# Minibinder substitutions against a Rhodobacterales ankyrin repeat protein

The target was an ankyrin repeat domain-containing protein from Rhodobacterales.

Target sequence: MKKLLFLTVVLAAIAAYMTNPSADGIEAQIDTMLQGAISDGQLDDVNDPAAVVLLALCKSDVPACAQMLRQGMDVRLSDQKLFTTVRASGFGKAVTCYGAYARLFCPGGLRDDA

Starting binder sequence: SKRERLRFLMKMLKKVMAVAKKSKDKEILKELLEALKELKKYLKNQEPDDEEEAEEQERVIRRIEEVIKFIEEKLEQQ

Here is the predicted structure of the unmutated complex.
Amino acid sequence: MKKLLFLTVVLAAIAAYMTNPSADGIEAQIDTMLQGAISDGQLDDVNDPAAVVLLALCKSDVPACAQMLRQGMDVRLSDQKLFTTVRASGFGKAVTCYGAYARLFCPGGLRDDA
Amino acid sequence: SKRERLRFLMKMLKKVMAVAKKSKDKEILKELLEALKELKKYLKNQEPDDEEEAEEQERVIRRIEEVIKFIEEKLEQQ
């Protein structure tokens, strides 16, 4: 029993370390998340004049718009070896995400930045 | 920082101009035009912190005016 539990924990840690997403992979997933947020209307209440221009651009080219929106946000990554934390803020919005096991999790979603 | 934001605006305006050149949709062009006019108004009301920021802000405003003029001329031609 104790040997099996120890082995399971060790294998999970090795898997987490080997699948901790890269900065490039996280950027691509942030772009995908932003495309979804734009489509869901989560950015429709933004008053920042630059963001309003970007959202008008979105009607012609959503992927380019999401990429530009990410580039205009302050995105900070912190590599914790087994996972990566991501904090993004800008245009009156903020999100905190966790990259682990080749996936990105953003609990709470895109929120108003106080 | 304000200077990083001004550099971002220059990159954004290049993309807006590229879209405006290719677009045949009057509603998109009108929406871009309205948004650009509001951005220009906002930037003109901002006080630059130093001379370098003022120069960069003026460059951004000139680029906005160029894009606005292009869209207005395109909308007139139908």
């Amino acid at each position: 029993m104790k040997k099996l539990l120890f082995l399971t924990v060790v294998l999970a840690a090795i898997a987490a370390y080997m699948t901790n997403p890269s900065a490039d992979g996280i950027e691509a997933q942030i772009d995908t998340m932003l495309q979804g947020a734009i489509s869901d209307g989560q950015l429709d209440d933004v008053n920042d004049p630059a963001a309003v221009v970007l959202l008008a651009l979105c009607k012609s080219d959503v992927p380019a718009c999401a990429q530009m929106l990410r580039q205009g946000m302050d995105v900070r990554l912190s590599d914790q070896k087994l996972f990566t934390t991501v904090r993004a803020s800008g245009f009156g919005k903020a999100v905190t995400c966790y990259g682990a096991y080749a996936r990105l999790f953003c609990p709470g979603g895109l929120r108003d930045d106080a | 920082s304000k200077r990083e934001r001004l550099r971002f605006l220059m990159k954004m305006l290049k993309k807006v101009m590229a879209v405006a050149k290719k677009s045949k949709d009057k509603e998109i062009l009108k929406e871009l035009l309205e948004a650009l006019k509001e951005l220009k108004k906002y930037l003109k009301n901002q006080e630059p912190d130093d001379e370098e920021e003022a120069e960069e802000q003026e460059r951004v405003i000139r680029r906005i005016e160029e894009v606005i003029k292009f869209i207005e001329e395109k909308l007139e031609q139908q």

Every structure described here, and every gain, loss or lack of change, was computed rather than measured.

## 1. M10A + E31D + E38G

In the starting binder, Glu31 lay against target Lys59 and formed a salt bridge with it, while Met10 and Glu38 had no stable target contacts. The mutant ranked better and became the template, the design on which further substitutions were made.

The shorter Asp31 kept both interactions with Lys59. Elsewhere, binder Leu32 gained contact with target Leu57, and binder Lys15 lost its packing against target Met68. These small shifts did not clearly explain the gain or single out one substitution.

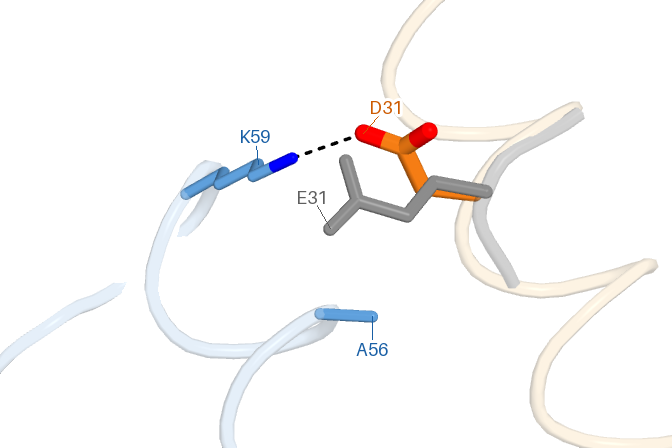
E31D beside target Ala56 and Lys59, with the old side chain in gray, the new one in orange and target residues in blue. The close-ups each come from a single predicted structure, whose polar contacts are dashed; the text counts only contacts that most of the models share.

## 2. R5A + M12L + L32P

Binder Met12 rested on target Val53, Leu54 and Met68, and binder Leu32 on target Ala56 and Leu57. Arg5, paired with target Asp48 in the starting design, had no lasting partner in the template. Predicted binding was greatly reduced, and the template was kept.

No reliable complex was obtained. Proline lacks the backbone NH that a helix needs, so distortion of the binder's second helix was a plausible cause, although the other substitutions may have contributed.

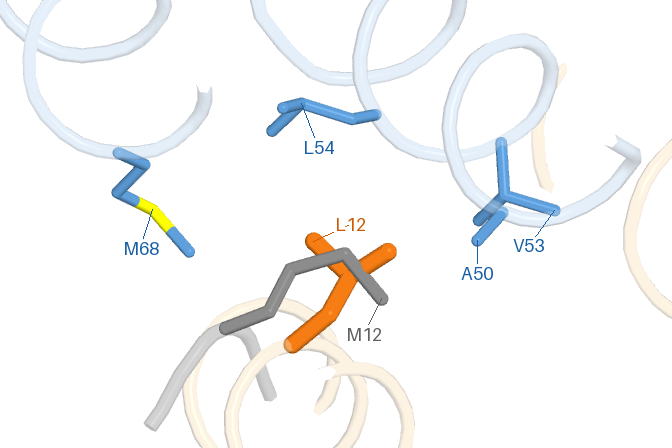
M12L with target Ala50, Val53, Leu54 and Met68.

## 3. K11Y + M12R + Y42W

On the binder, Lys11 only grazed target Met68, Met12 covered target Val53, Leu54 and Met68, and Tyr42 leaned on target Pro49. This mutant ranked far worse and was dropped.

Its position on the target was uncertain. Arg12 would have brought a charge into a hydrophobic patch, probably at a high cost in lost hydration, but its effect could not be separated from those of the two new aromatic residues.

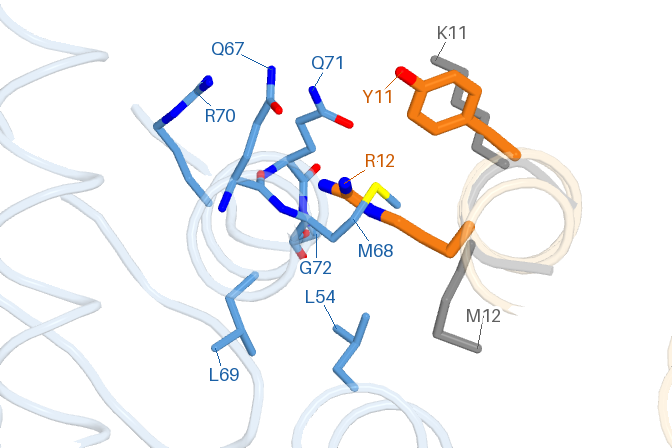
M12R and K11Y overlaid on the template complex, near target Leu54, Gln67, Met68 and Gln71.

## 4. V19A + L32M + L39Y

Binder Val19 and Leu32 both touched target Leu57, with Leu32 also reaching target Ala56. Binder Leu39 sat against target Pro49 and Val53. Predicted affinity decreased, so the template stayed.

Tyr39 added target Ala50 and binder Lys15 regained target Met68, but Ala19 and Met32 only skimmed the surface. Binder Phe8, Met12 and Leu36 lost their packing against target Leu54, Met68 and Val53, respectively. Less bulk at one site and more at another may have unsettled both helices.

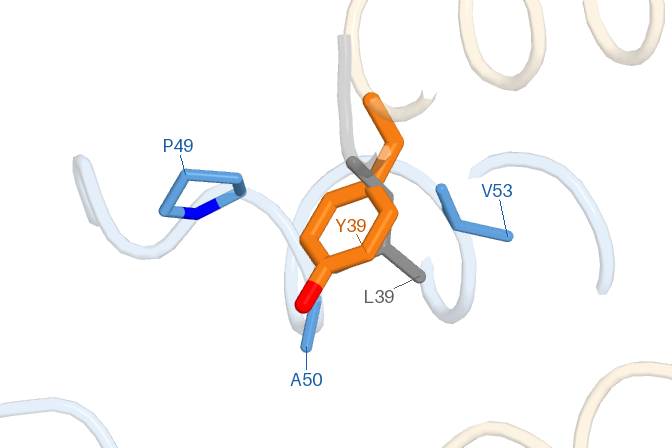
L39Y with target Pro49, Ala50 and Val53.

## 5. F8Y + V19I + L36Q

Binder Phe8 lay among target Leu54, Met68, Gln71, Gly72 and Phe91. Val19 touched target Leu57, and Leu36 touched target Val53. Predicted binding was essentially unchanged, and the substitutions were not adopted.

Tyr8 hydrogen-bonded to the Met68 backbone but no longer met Leu54. Ile19 extended to target Ser60 and binder Lys15 settled against target Met68, whereas Gln36 made only glancing contact with Val53. Small gains and losses may have cancelled, or each substitution may simply have been tolerated.

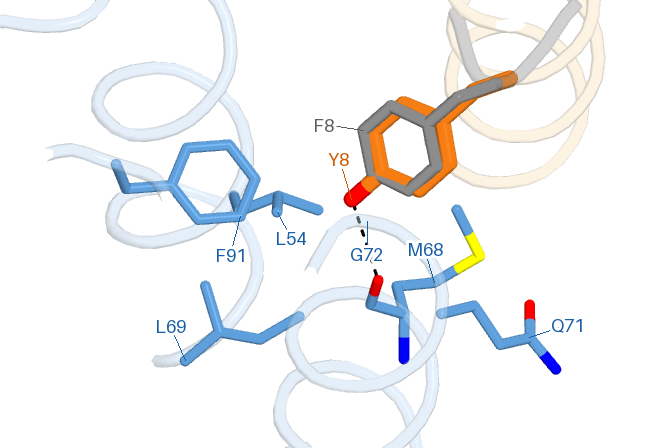
F8Y among target Leu54, Met68, Gln71, Gly72 and Phe91.

## 6. R5L + F8Y + L32K

In the template, Arg5 had no regular partner, Phe8 occupied the site around target Gly72 and Phe91, and Leu32 covered target Ala56 and Leu57. The combination was expected to hurt binding severely and was discarded.

The complex could not be modelled with confidence. Since F8Y had been tolerated in mutant 5, suspicion fell mainly on Lys32, which would have placed a charge over nonpolar target side chains.

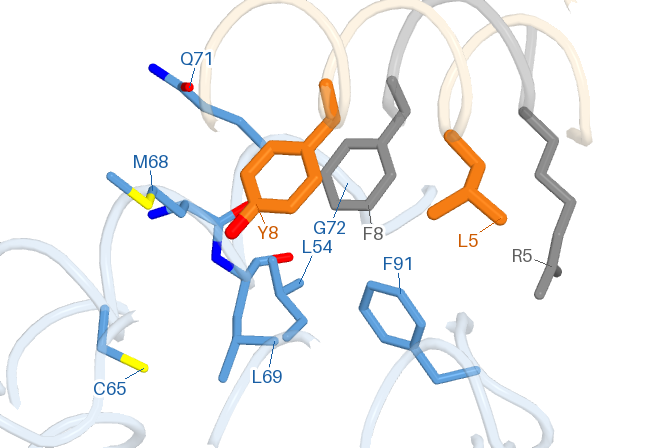
F8Y and R5L with target Leu54, Met68, Gln71, Gly72 and Phe91.

## 7. L9F + V19A + L36F

Binder Leu9, Val19 and Leu36 contacted target Ala50, Leu57 and Val53, respectively. The mutant ranked far worse than the template, which was retained.

Both phenylalanines kept the old partners, but Ala19 hardly reached the target. Binder Ile28 came away from target Lys59, and binder Leu32 from Leu57. Binder Lys15 gained a hydrogen bond to target Gln67 and contact with target Met68. As in mutant 4, alanine at position 19 coincided with poorer coverage of Leu57, suggesting that this site needed a larger side chain. The added rings may also have fitted badly.

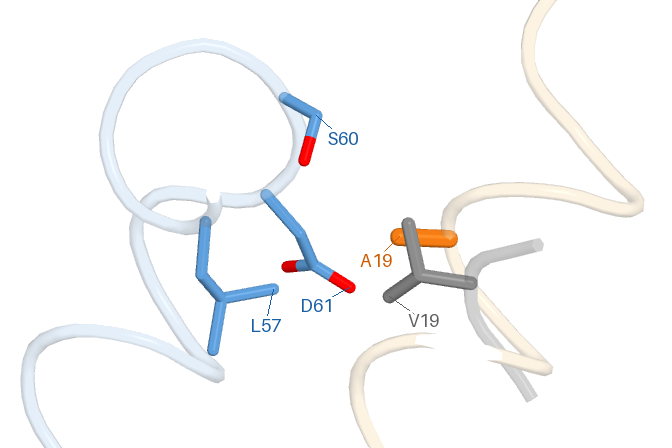
V19A with target Leu57, Ser60 and Asp61.

## 8. K15Q + V19M + S23I

Binder Lys15 only brushed target Leu57 and Ala64, Val19 rested on Leu57, and the loop residue Ser23 had no consistent contact. Predicted affinity increased, and this mutant became the new template.

Met19 stretched across target Leu57, Asp61, Ala64 and Met68. Gln15 met target Met68, Ile23 reached target Ser60, and binder Val16 picked up target Val53. In exchange, binder Phe8 and Met12 lost Met68, and Phe8 also lost target Leu54. The long, flexible methionine and the new loop contact probably extended the buried surface, though no substitution was tested alone.

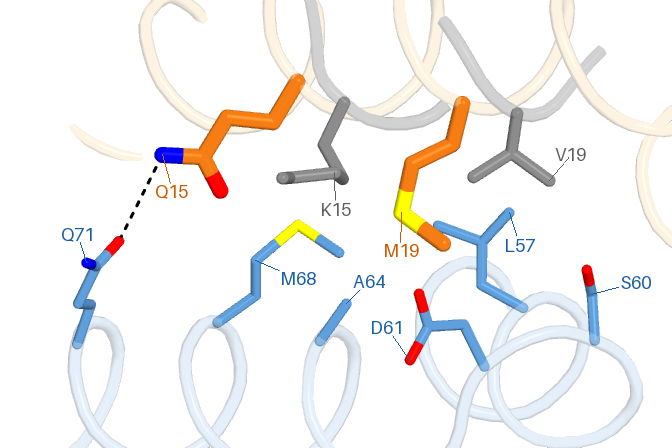
V19M and K15Q with target Leu57, Ser60, Asp61, Ala64, Met68 and Gln71.

## 9. R5S + E56L + K69E

Binder Arg5, in the first helix, and Glu56 and Lys69, in the third, made no persistent contact with the target. The mutant ranked about the same and was not carried forward.

The new residues found no partners either, which probably explained why altering their charges mattered so little. Binder Met12 lost contact with target Ala50 at no evident cost.

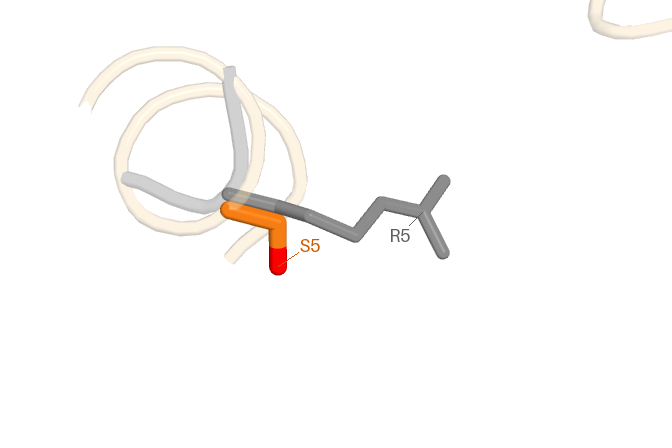
R5S, with no target residue near enough to be drawn.

## 10. F8E + I23K + L36K

Binder Phe8 now lay against target Gln71, Gly72 and Phe91, with Ile23 on target Ser60 and Leu36 on target Val53. Predicted affinity decreased sharply, leaving the template in place.

No dependable binding arrangement emerged. All three substitutions replaced a hydrophobic contact residue with a charged one, and the expense of burying those charges was a likely reason for the decline.

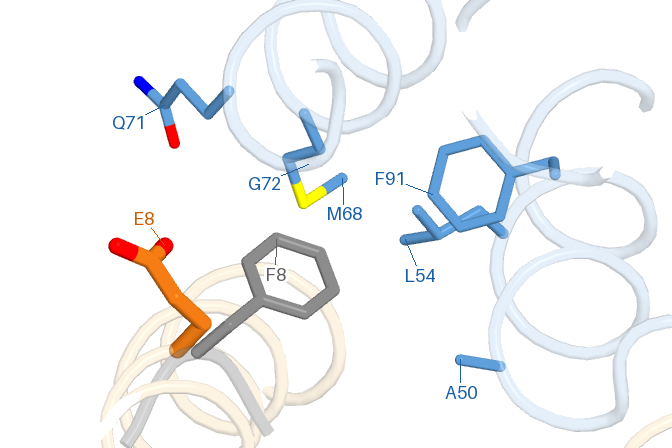
F8E overlaid on the template complex, near target Leu54, Met68, Gln71, Gly72 and Phe91.

## 11. M19A + L32A + Y42Q

Binder Met19 spanned target Leu57, Asp61, Ala64 and Met68, while Leu32 covered target Ala56 and Leu57 and Tyr42 met target Pro49. The mutant ranked far worse and was set aside.

Its contacts could not be assigned reliably. Alanine suits a helix, so lost packing seemed more likely than a broken backbone: two side chains around Leu57 were cut to methyl groups, and the ring over Pro49 was removed as well.

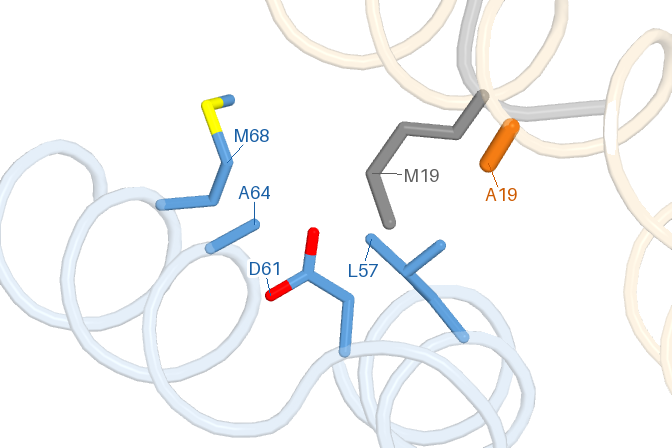
M19A with target Leu57, Asp61, Ala64 and Met68.

## 12. F8N + A35L + L39R

In the template, Phe8 touched target Gln71, Gly72 and Phe91, Ala35 sat close against target Val52 and Val53, and Leu39 bridged target Pro49 and Val53. Together the substitutions were expected to hurt greatly, and none was kept.

The mutant had no well-defined placement on the target. Each substitution had a plausible drawback: Asn8 removed an aromatic surface, Leu35 added bulk where a methyl group had sufficed, and Arg39 brought charge to a nonpolar patch.

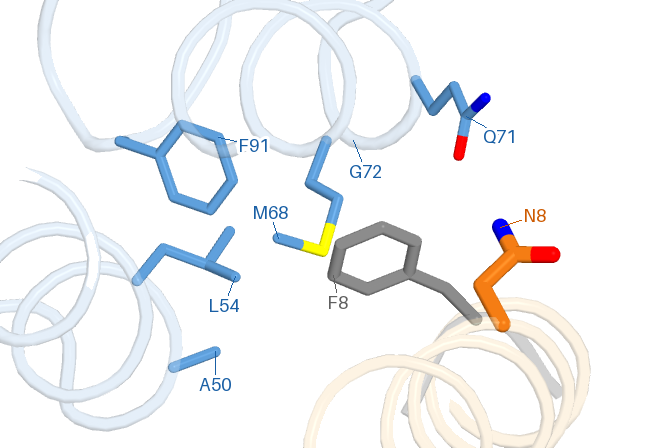
F8N superimposed on the template complex, with target Leu54, Met68, Gln71, Gly72 and Phe91.

## 13. F8N + Q15T + L39V

Binder Phe8 adjoined target Gln71, Gly72 and Phe91, Gln15 lay on target Met68, and Leu39 on target Pro49 and Val53. Predicted binding was much reduced, and the template stood.

The modelled complex was again unreliable, this time with no added charge. All three side chains were smaller and may have fallen short of their partners. Threonine and valine also branch near the backbone, which tends to suit helices less well.

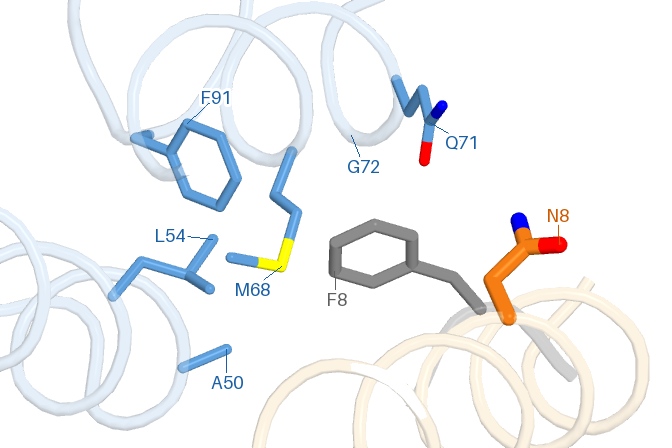
F8N laid onto the template complex, beside target Ala50, Leu54, Gln71, Gly72 and Phe91.

## 14. F8Y + Q15K + K26R

Binder Lys26 had no stable target contact, whereas Phe8 met target Gln71, Gly72 and Phe91 and Gln15 met target Met68. There was no appreciable change in predicted affinity, so the template was retained.

Tyr8 hydrogen-bonded to the Met68 backbone and kept Gln71 and Gly72, though not Phe91. Lys15 stayed on Met68 and hydrogen-bonded to Gln71. The new bonds may have done little more than replace bonds to water.

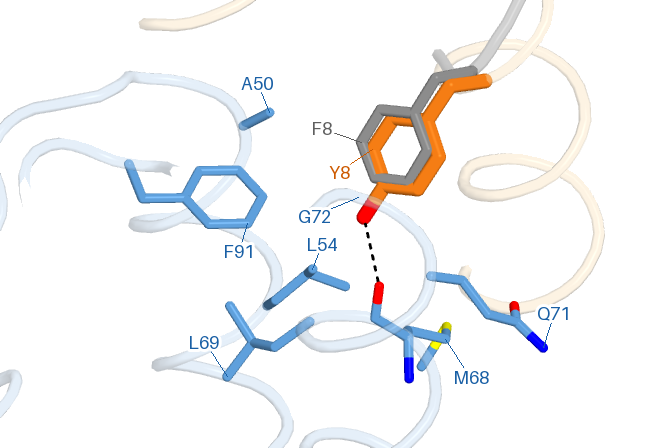
F8Y with target Met68, Leu69, Gln71, Gly72 and Phe91.

## 15. F8Y + Q15K + K40L

The same substitutions at binder Phe8 and Gln15, which faced the target's Gln71 region and Met68, were combined with one at Lys40, which had no regular partner. This mutant ranked roughly level with the template and did not replace it.

Both hydrogen bonds reappeared, Tyr8 kept target Phe91 this time, and Leu40 found no partner. That lysine could return to position 15 in both mutants suggested that the gain in mutant 8 owed more to Met19 or Ile23 than to Gln15.

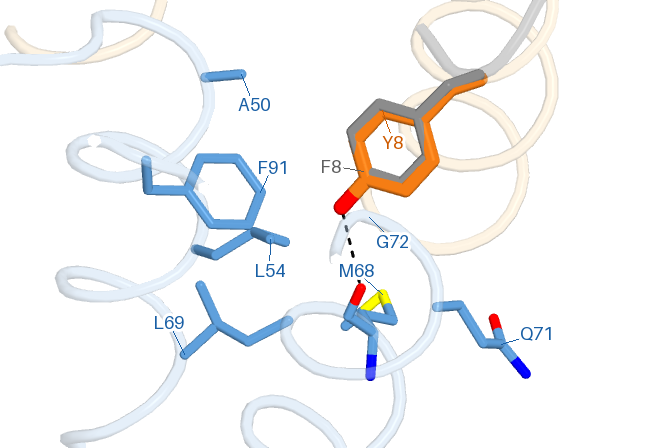
F8Y beside target Leu54, Met68, Gln71, Gly72 and Phe91.

## 16. D49E + E65K + F70V

Binder Asp49, in a loop, and Glu65 and Phe70, in the third helix, had no sustained contact with the target. Predicted binding was effectively unchanged, and the template stayed.

The replacements also remained out of contact, and binder Met12 lost target Ala50, as in mutant 9. Both results suggested that the third helix played little direct part in recognition.

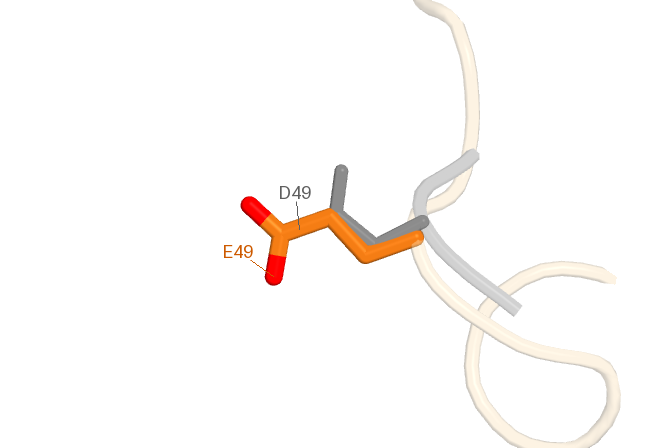
D49E, with no target residue close enough to show.

## 17. L32F + L36E + Y42F

Along the binder's second helix, Leu32 touched target Ala56 and Leu57, Leu36 touched target Val53, and Tyr42 touched target Pro49. A large decrease in predicted affinity ruled the mutant out.

All three new residues kept these partners, and only the contact between binder Val16 and target Leu57 was lost, so the contacts did not explain the size of the drop. A carboxylate against Val53, crowding by Phe32 or loss of the tyrosine hydroxyl could each have contributed.

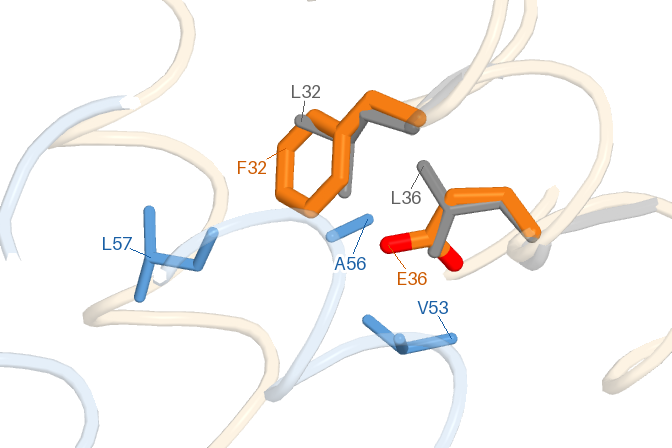
L32F and L36E with target Val53, Ala56 and Leu57.

## 18. D31L + L36F + L39K

Binder Asp31 formed the salt bridge to target Lys59. Leu36 and Leu39 shared target Val53, and Leu39 also reached target Pro49. The mutant ranked far worse and was not taken further.

It could not be placed convincingly on the target. Leu31 could form no salt bridge, Lys39 would have faced a nonpolar surface, and Phe36 had also appeared in the poorly ranked mutant 7. Any of these might have been responsible.

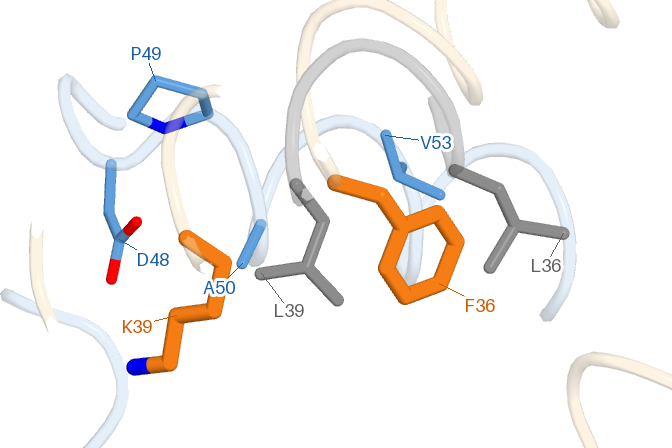
L39K and L36F with target Asp48, Pro49, Ala50 and Val53.

## 19. I23N + L39M + Y42F

Binder Ile23 rested on target Ser60, Leu39 on target Pro49 and Val53, and Tyr42 on Pro49. Predicted binding was strongly reduced, and the template was kept.

Asn23 hydrogen-bonded to Ser60, Met39 added target Ala50, and Phe42 stayed on Pro49. Binder Phe8 and Met12 regained target Met68, but binder Val16 lost target Val53 and Leu57, and binder Met19 lost target Ala64. The first helix may have shifted away from the central hydrophobic patch, although the contacts did not reveal which substitution was responsible.

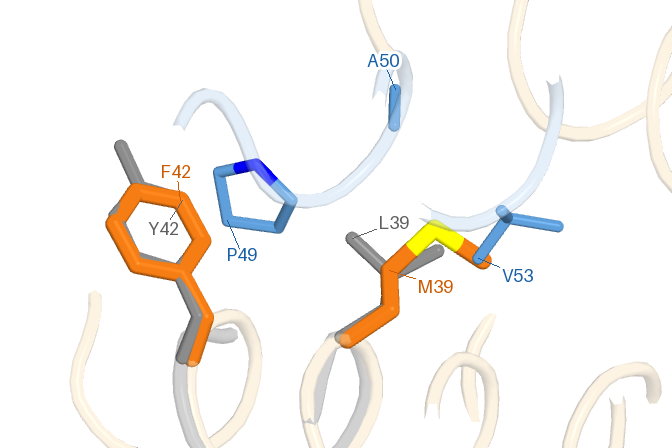
L39M and Y42F with target Pro49, Ala50 and Val53.

## Final design and what the predictions favored

The best design was mutant 8, which carried M10A + K15Q + V19M + S23I + E31D + E38G. It ranked far better than the starting binder, and its interface was predicted with confidence.

Final binder sequence: SKRERLRFLAKMLKQVMAMAKKIKDKEILKDLLEALKGLKKYLKNQEPDDEEEAEEQERVIRRIEEVIKFIEEKLEQQ

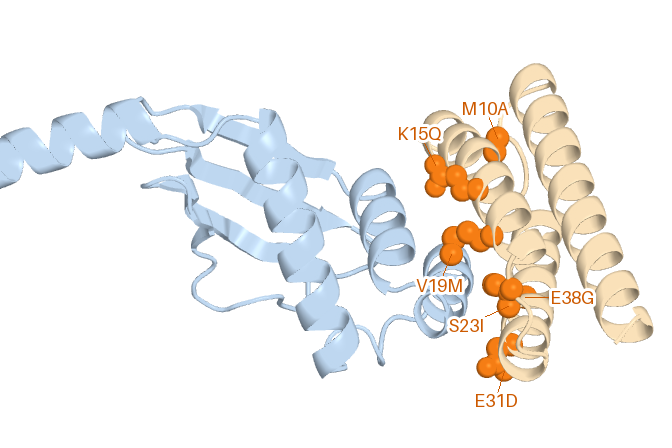
The final complex, with the target in pale blue, the binder in pale orange and side chains that differ from the start as orange spheres.

The predictions favored a largely hydrophobic face, formed by two binder helices, over target Val53 and Leu57. On the first helix, this meant phenylalanine or tyrosine at position 8 beside target Gln71 and Gly72, with nonpolar Met12 and Val16 over Val53 and its neighbors. A long hydrophobic residue, Met19, reached from target Leu57 to Met68. Position 15 accepted glutamine or lysine, and Ile23 in the following loop covered target Ser60.

On the second helix, the preferred designs had Ile28 against target Lys59 and Ser60, an acidic residue at position 31 paired with Lys59, and a small Ala35 against target Val52 and Val53. Leucines at positions 32, 36 and 39 lined the hydrophobic patch, and Tyr42 covered target Pro49. Every mutant that altered binder Met12, Leu32, Leu39 or Tyr42 ranked worse, although always alongside other substitutions. Position 36 tolerated glutamine in one combination.

The predictions disfavored combinations that put charges on the hydrophobic face, introduced proline into a contact helix, shortened position 19 to alanine or replaced the interface leucines with aromatic rings. Mutants with extra hydrogen bonds to the target brought no predicted gain, nor did those changed only outside the interface.